# Nanobody edits at the sheet of an HPr family protein

Target, an HPr family phosphocarrier protein from a Planctomycetota bacterium: MDERTEAERSARIVNTEGLHARPCHDVVSVALEYECEFRVACRGTQVDGRGVMTLMTLGAANGDELVLWARGEGAEELVERVARLVEAGFEQSA

Starting binder, a nanobody (VHH): DVQLVESGGGLVQAGGSLRVSCAASGRTLSDYAVGWFRQAPGKEREFVAAITALLGRTYYADSVKGRFTISRDSAKNTVYLQMNSLKPEDTAVYYCAAARLFRINRIPTEDDYDYWGQGTQVTVSS

Backbone model:
């Protein structure tokens, strides 16, 4: 039985440079672990979250709120994992 | 932080209509799933209606379906609950709440919401 989950999660950008190329790559890397529809919205504009270039078009900056949305198996886990990246400022372990 | 303030409560006769509002400051409310809950005297707080952030889907408790409408005005950073065909059993304090995480495929509970307003009293006289 396919039970499709659908979830959304807001997360605020806290890193100085915002959603630039490396953060976008980190988001896409997580999204590609799931077979989910995945969208990211900022300031009323939403884009496909499974592509680095499409995410970069958001131009999301420090202090902006993202809305993360997913539908498919693992959708809740996907939005939560991405939210944790965002809220941690995309910091890597030292 | 999101600060939520309800308004628009009051006394109305059975069969009447009333619109309550939830205004936010500090954050953009359209980035959150927003819900209305109510608590009648001697009862536990119960879910009334919700609207999701990204897709704007709406959900209603069975007791209010067809009578209440939740809506969002992003320009005013406000969510409304239009209550029509009011009954004495709709008498309650109405609370607005916002959630950072919303699971669309299940009925919301108050534990799913992170931010709460102070409530506005709605009284429906017979």
């Amino acid at each position: 039985m396919d039970e499709r989950t659908e979830a959304e999660r807001s997360a605020r950008i806290v890193n100085t440079e915002g959603l630039h190329a490396r953060p976008c790559h980190d988001v896409v890397s997580v999204a590609l672990e799931y077979e989910c529809e995945f969208r990211v919205a900022c300031r009323g504009t939403q884009v496909d979250g499974r592509g680095v270039m499409t995410l970069m078009t958001l131009g999301a900056a420090n202090g902006d709120e993202l809305v993360l949305w997913a539908r498919g198996e693992g959708a809740e886990e996907l939005v939560e994992r991405v939210a944790r990246l965002v809220e941690a400022g995309f910091e890597q372990s030292a | 932080d999101v600060q939520l303030v309800e308004s628009g409560g009051g006394l109305v006769q059975a069969g009447g209509s009333l619109r309550v509002s939830c205004a936010a400051s500090g954050r953009t409310l359209s980035d959150y799933a927003v819900g209305w809950f109510r608590q009648a005297p001697g009862k536990e707080r119960e879910f009334v209606a919700a609207i999701t952030a990204l897709l704007g889907r709406t959900y209603y408790a069975d007791s209010v379906k067809g009578r209440f409408t939740i809506s969002r005005d992003s320009a005013k950073n406000t969510v409304y609950l239009q209550m029509n065909s009011l009954k004495p059993e709709d008498t309650a304090v109405y609370y607005c709440a916002a959630a950072r995480l919303f699971r669309i495929n299940r009925i919301p509970t108050e534990d799913d919401y992170d931010y709460w307003g102070q409530g506005t009293q709605v009284t429906v006289s017979s």

The site spans the target's β-sheet and an adjacent helix. The binder's CDR3 pairs with the strand running through target E6, E8 and S10, while CDR1 and CDR2 lie over target E65, V67 and W69. Residues are numbered sequentially along each chain, without an antibody scheme.

All structures and binding changes are computed predictions, and none is measured. Each trial edits the best design so far and is compared with it.

## The three loops against the sheet

In the first trial, A53M and L101E together are expected to lower affinity sharply. Binder A53 makes a backbone hydrogen bond to target E8, and binder L101 rests against target R9. The variant cannot be placed reliably on the target, and neither edit can be singled out as the cause.

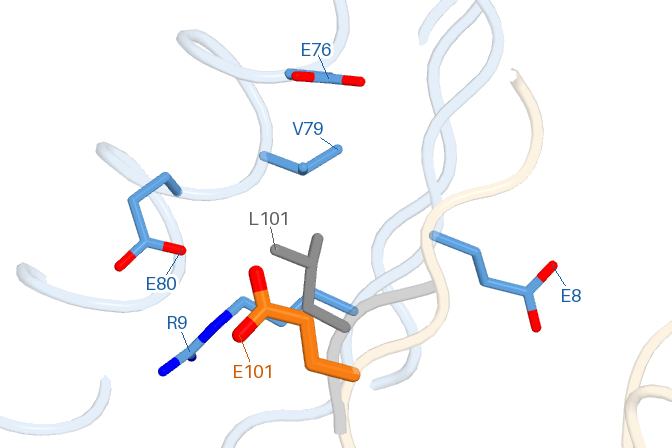
L101E beside target R9, E76, V79 and E80, with the old side chain gray, the new one orange and target residues blue. These views use one predicted model apiece and draw its polar contacts as dashes; the text goes by what most predictions agree on, which may be fewer bonds.

The Y32L variant is predicted to bind more loosely. The CDR1 tyrosine hydrogen-bonds to target E65, whereas leucine has no polar group to offer and only grazes target S10. A new hydrogen bond from binder R27 to S10 apparently does not compensate.

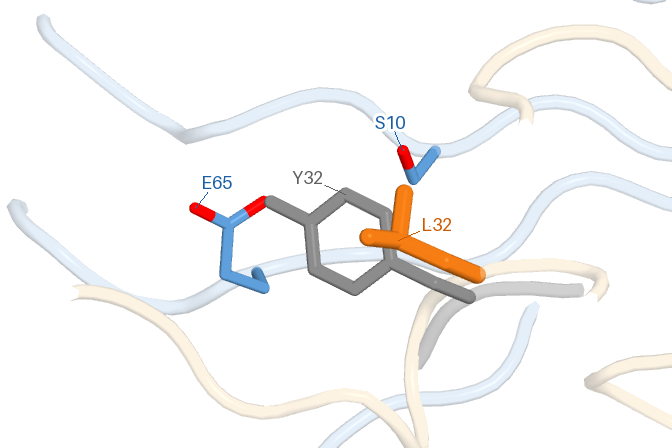
Y32L with target S10 and E65.

With L54I, predicted affinity falls. The CDR2 leucine lies against target Q46, V67 and W69 and hydrogen-bonds to target E8 through the backbone. Isoleucine keeps most of this, trading packing on Q46 for a backbone hydrogen bond. Branching close to the backbone may fit this surface less well.

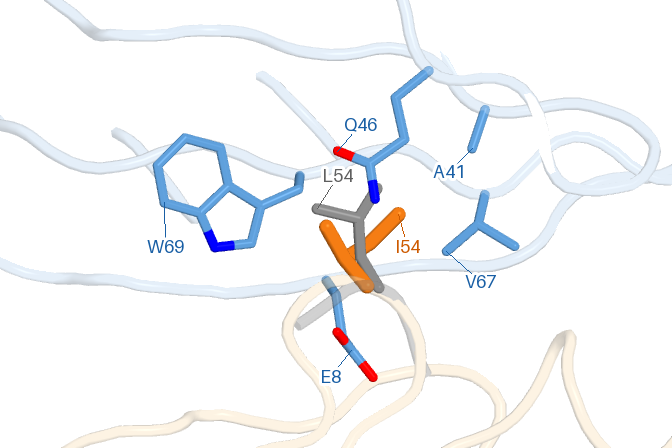
L54I with target E8, Q46, V67 and W69.

In this model, A33P appears to leave the binder far worse at binding. The alanine only brushes target E8, yet the proline variant has no dependable docked position. Proline restricts the backbone and removes its amide hydrogen, so it may disturb the end of CDR1.

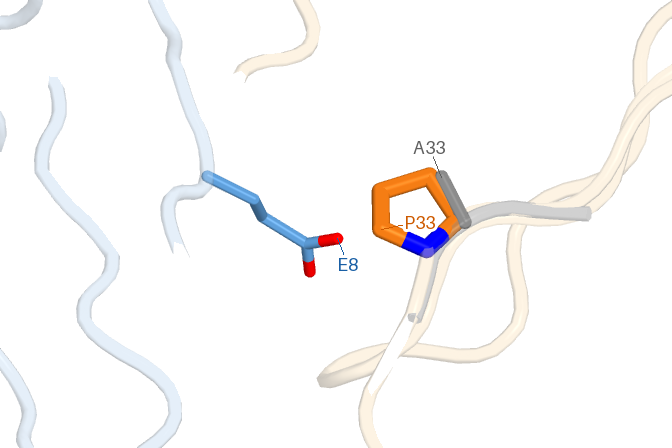
A33P with target E8.

## CDR2 and CDR1 on the sheet face

For the L54M variant, binding probably improves. Methionine retains the leucine's contacts with target E8, Q46, V67 and W69 and extends to target R39, V40 and A41. Its longer, unbranched chain seems able to follow the sheet where the branched residues stop short. L54M is carried forward.

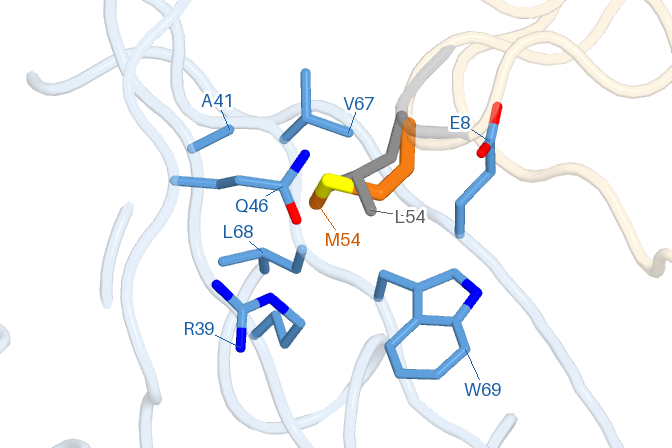
L54M with target R39, A41, Q46, V67 and W69.

Modelling R57P suggests much poorer binding. Binder R57 forms a salt bridge with target E6, despite lying near the positive target R71. Proline holds no lasting contact with the target. Both the lost charge pair and a constrained CDR2 backbone could contribute.

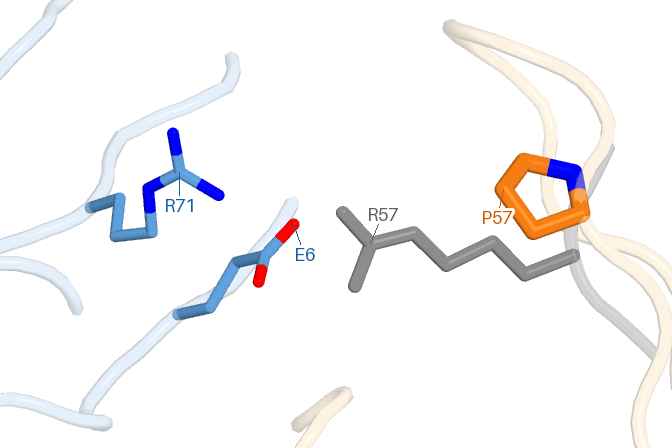
R57P with target E6 and R71.

M54H is expected to lower affinity greatly. Methionine spreads over the patch around target A41, V67 and W69, but the histidine variant yields no trustworthy complex. A rigid, polar ring is plausibly a poor substitute where a flexible, nonpolar chain fits.

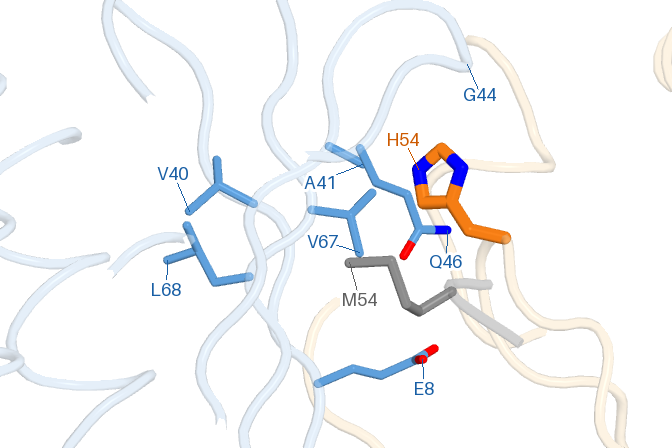
M54H, laid onto the earlier design's pose, with target V40, A41, Q46 and V67.

The variant carrying D31K and A33H is predicted to bind far more loosely. Binder D31 sits against target E65 and V67, and binder A33 lies at the fringe of target E8. After both edits, the model finds no convincing placement. Either larger side chain could crowd CDR1, but their effects cannot be separated.

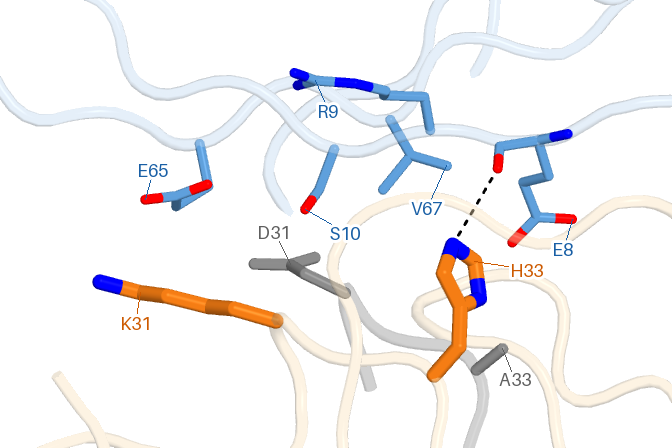
D31K and A33H with target E8, S10, E65 and V67.

With Y32L, now on the M54 background, predicted affinity again falls. The hydrogen bond to target E65 disappears as before. Binder R27 gains a hydrogen bond to target S10 and binder I104 settles against target A7, but these seem not to replace it.

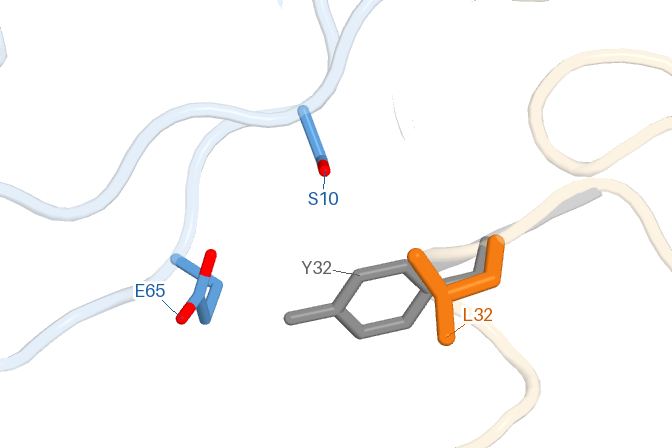
Y32L with target S10 and E65.

## The helix contact and neighbouring loops

In this model, L101H appears to leave the binder worse at binding. The CDR3 leucine here touches target R9 and E80. Histidine stays against R9 and hydrogen-bonds to it, but loses E80, and the bond from binder Y32 to target E65 also goes. The new polar contact apparently does not offset these losses.

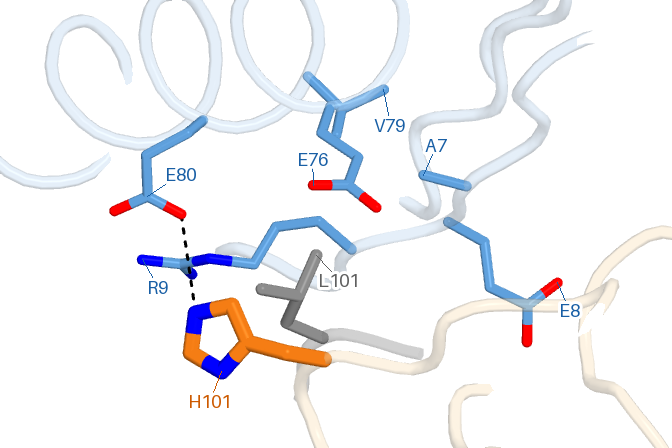
L101H with target R9, E76, V79 and E80.

For the L55V variant, binding probably deteriorates severely. The CDR2 leucine lies on the indole of target W69, while valine keeps no stable contact. Valine is also hydrophobic, so the likely problem is its shorter reach.

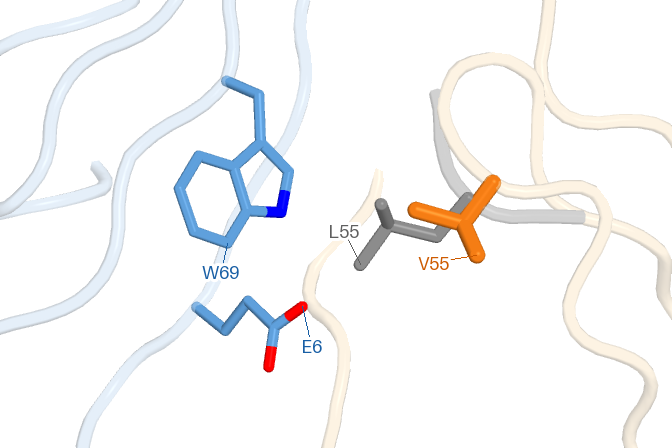
L55V with target E6 and W69.

Modelling D31N with L101Y suggests better binding. Binder N31 keeps the aspartate's contact with target V67 and gives up that with target E65, while removing a negative charge near this glutamate. Binder Y101 leaves target E80 but covers target A7, R9, E76 and V79, hydrogen-bonding to E76. Its ring thus bridges strand and helix. Either edit could contribute to the gain, and both are carried forward.

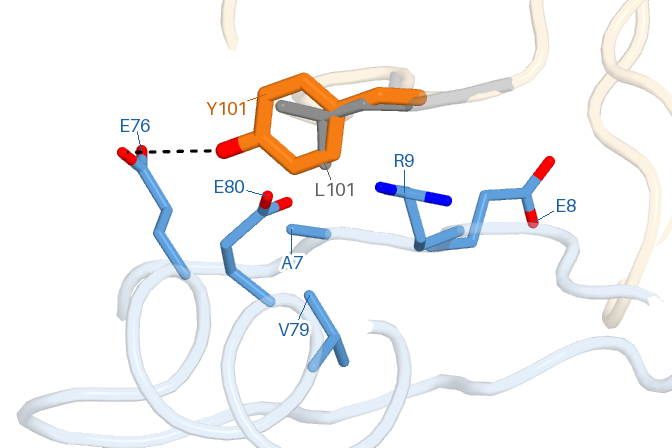
L101Y with target A7, R9, E76 and V79.

Y32H and Y101R together are expected to lower affinity. Binder H32 only skims target S10 and E65, without the tyrosine's hydrogen bond. Binder R101 keeps target R9 and forms a salt bridge with target E80, but abandons target A7, E76 and V79. Binder R57 also gains packing on target E6. Each edit sacrifices contacts, so the loss cannot be assigned to one.

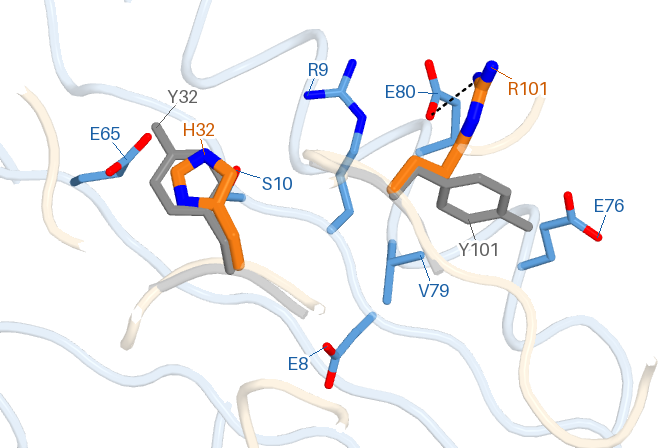
Y101R and Y32H with target R9, S10, E65, E76, V79 and E80.

The variant with N31G and I104L is predicted to bind more loosely. Glycine reduces the asparagine's packing on target V67 to a passing touch, and binder Y32 loses its bond to target E65. Binder L104 preserves the isoleucine's contacts with target E6 and A7 and adds target E8. The contacts point toward CDR1 as the weak spot, although neither edit is tested alone.

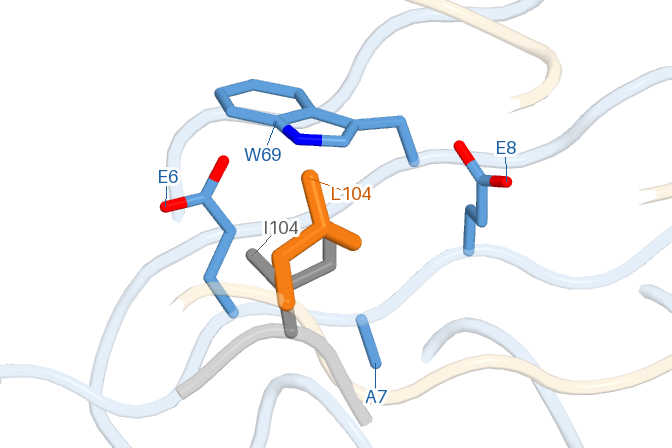
I104L with target E6, A7, E8 and W69.

With Y32N and F102L, predicted affinity falls. The shorter binder N32 hydrogen-bonds to target S10 instead of E65. Binder L102 keeps the phenylalanine's backbone pairing with target E8. The result fits the other replacements of Y32, though a cost from removing the F102 ring cannot be excluded.

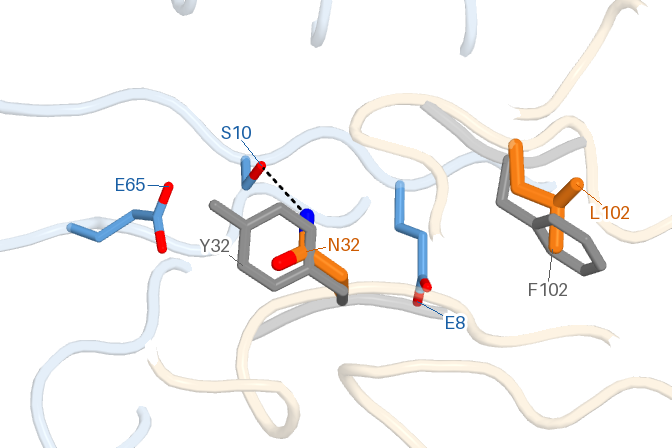
F102L and Y32N with target E8, S10 and E65.

In this model, Y101I appears to leave the binder much worse at binding. Isoleucine retains only target R9, losing the packing on target A7, E76 and V79 and the hydrogen bond to E76. This single edit supports the inference that tyrosine's reach and hydroxyl suit the junction of strand and helix.

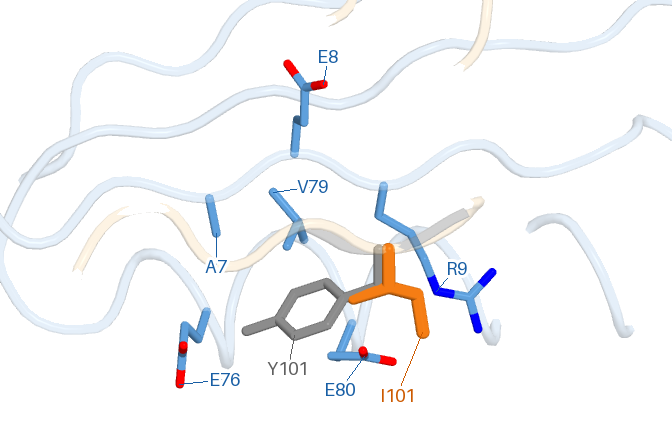
Y101I with target A7, R9, E76 and V79.

## Around the paired strand

For the R103Y variant, binding probably deteriorates. Both side chains lie against target E76, but only arginine can form a salt bridge with it. Binder N105 picks up a contact with target T5, which seems too little to make up for the lost charge pair.

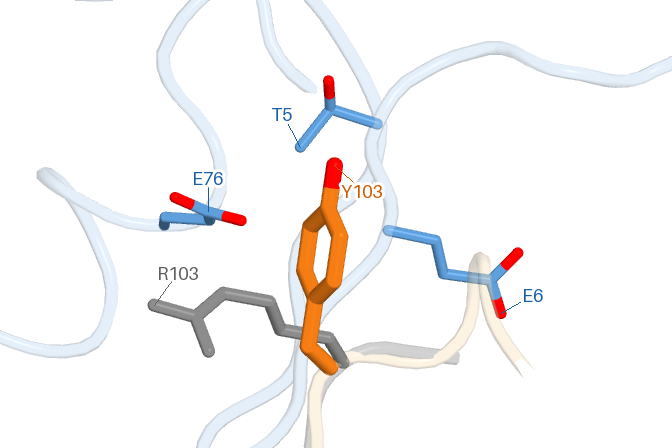
R103Y with target T5, E6 and E76.

Modelling T52Y suggests essentially unchanged binding. Threonine and tyrosine alike make only glancing contact with target E8, so the extra bulk in CDR2 appears to find little to engage. The best design so far keeps T52.

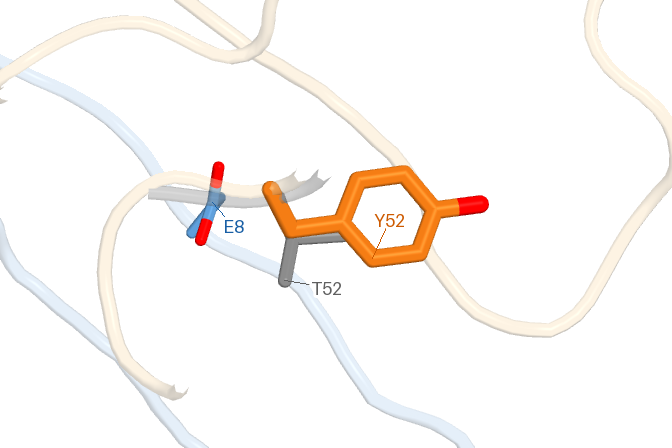
T52Y with target E8.

I104Y is expected to raise affinity greatly. Tyrosine keeps the isoleucine's backbone pairing with target E6 and its packing on target E6 and A7. It also lies against target E8 and W69 and hydrogen-bonds to E8. Elsewhere, binder A53 meets target V67, binder F102 meets E8, and binder N105 bonds to the E6 backbone. The larger ring seems to fill space over the sheet and seat the neighbouring residues more closely. I104Y is carried forward.

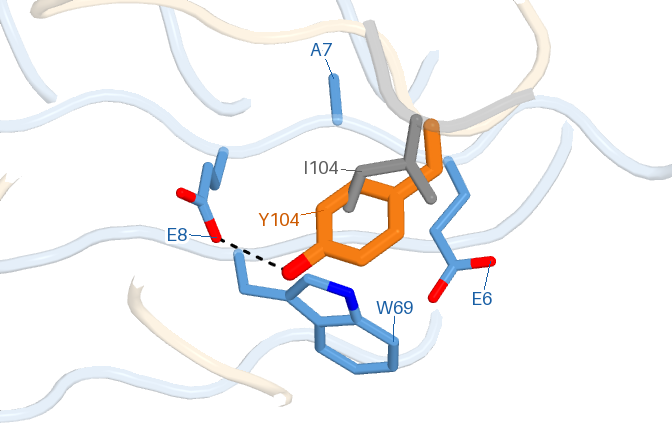
I104Y with target E6, A7, E8 and W69.

## The interface as a whole

The best design overall carries D31N, L54M, L101Y and I104Y. It is predicted to bind far better than the starting nanobody, and its interface is modelled with confidence.

Final binder: DVQLVESGGGLVQAGGSLRVSCAASGRTLSNYAVGWFRQAPGKEREFVAAITAMLGRTYYADSVKGRFTISRDSAKNTVYLQMNSLKPEDTAVYYCAAARYFRYNRIPTEDDYDYWGQGTQVTVSS

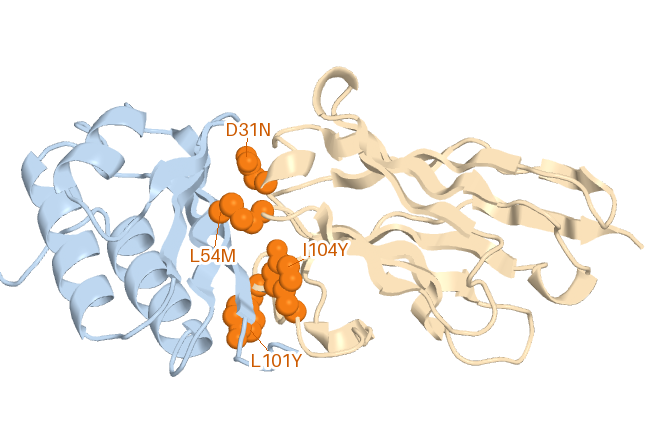
The final complex, with the target pale blue, the binder pale orange and the side chains that differ from the start as orange spheres.

The predictions favor a CDR3 whose backbone at positions 100, 102 and 104 pairs with target S10, E8 and E6, and whose side chains combine broad packing with hydrogen bonds. Tyrosine at 101 reaches the helix at target E76 and V79, and tyrosine at 104 reaches target E8 and W69. Arginine is preferred to tyrosine at 103, beside target E76, although its salt bridge is not evident in the final model.

In CDR2, the predictions favor nonpolar side chains with enough reach: methionine at 54 across target A41, V67 and W69, and leucine at 55 on W69. Arginine at 57 pairs with target E6, while position 52 tolerates a larger residue without benefit. In CDR1, they favor tyrosine at 32 for its hydrogen bond to target E65, which binder R27 and N31 also engage in the final model.

The predictions argue against proline at 33 or 57, isoleucine or histidine at 54 or 101, valine at 55, and the tested replacements of Y32. They also caution against trading broad contact for an isolated polar one, since a new hydrogen bond or salt bridge does not by itself ensure a better design.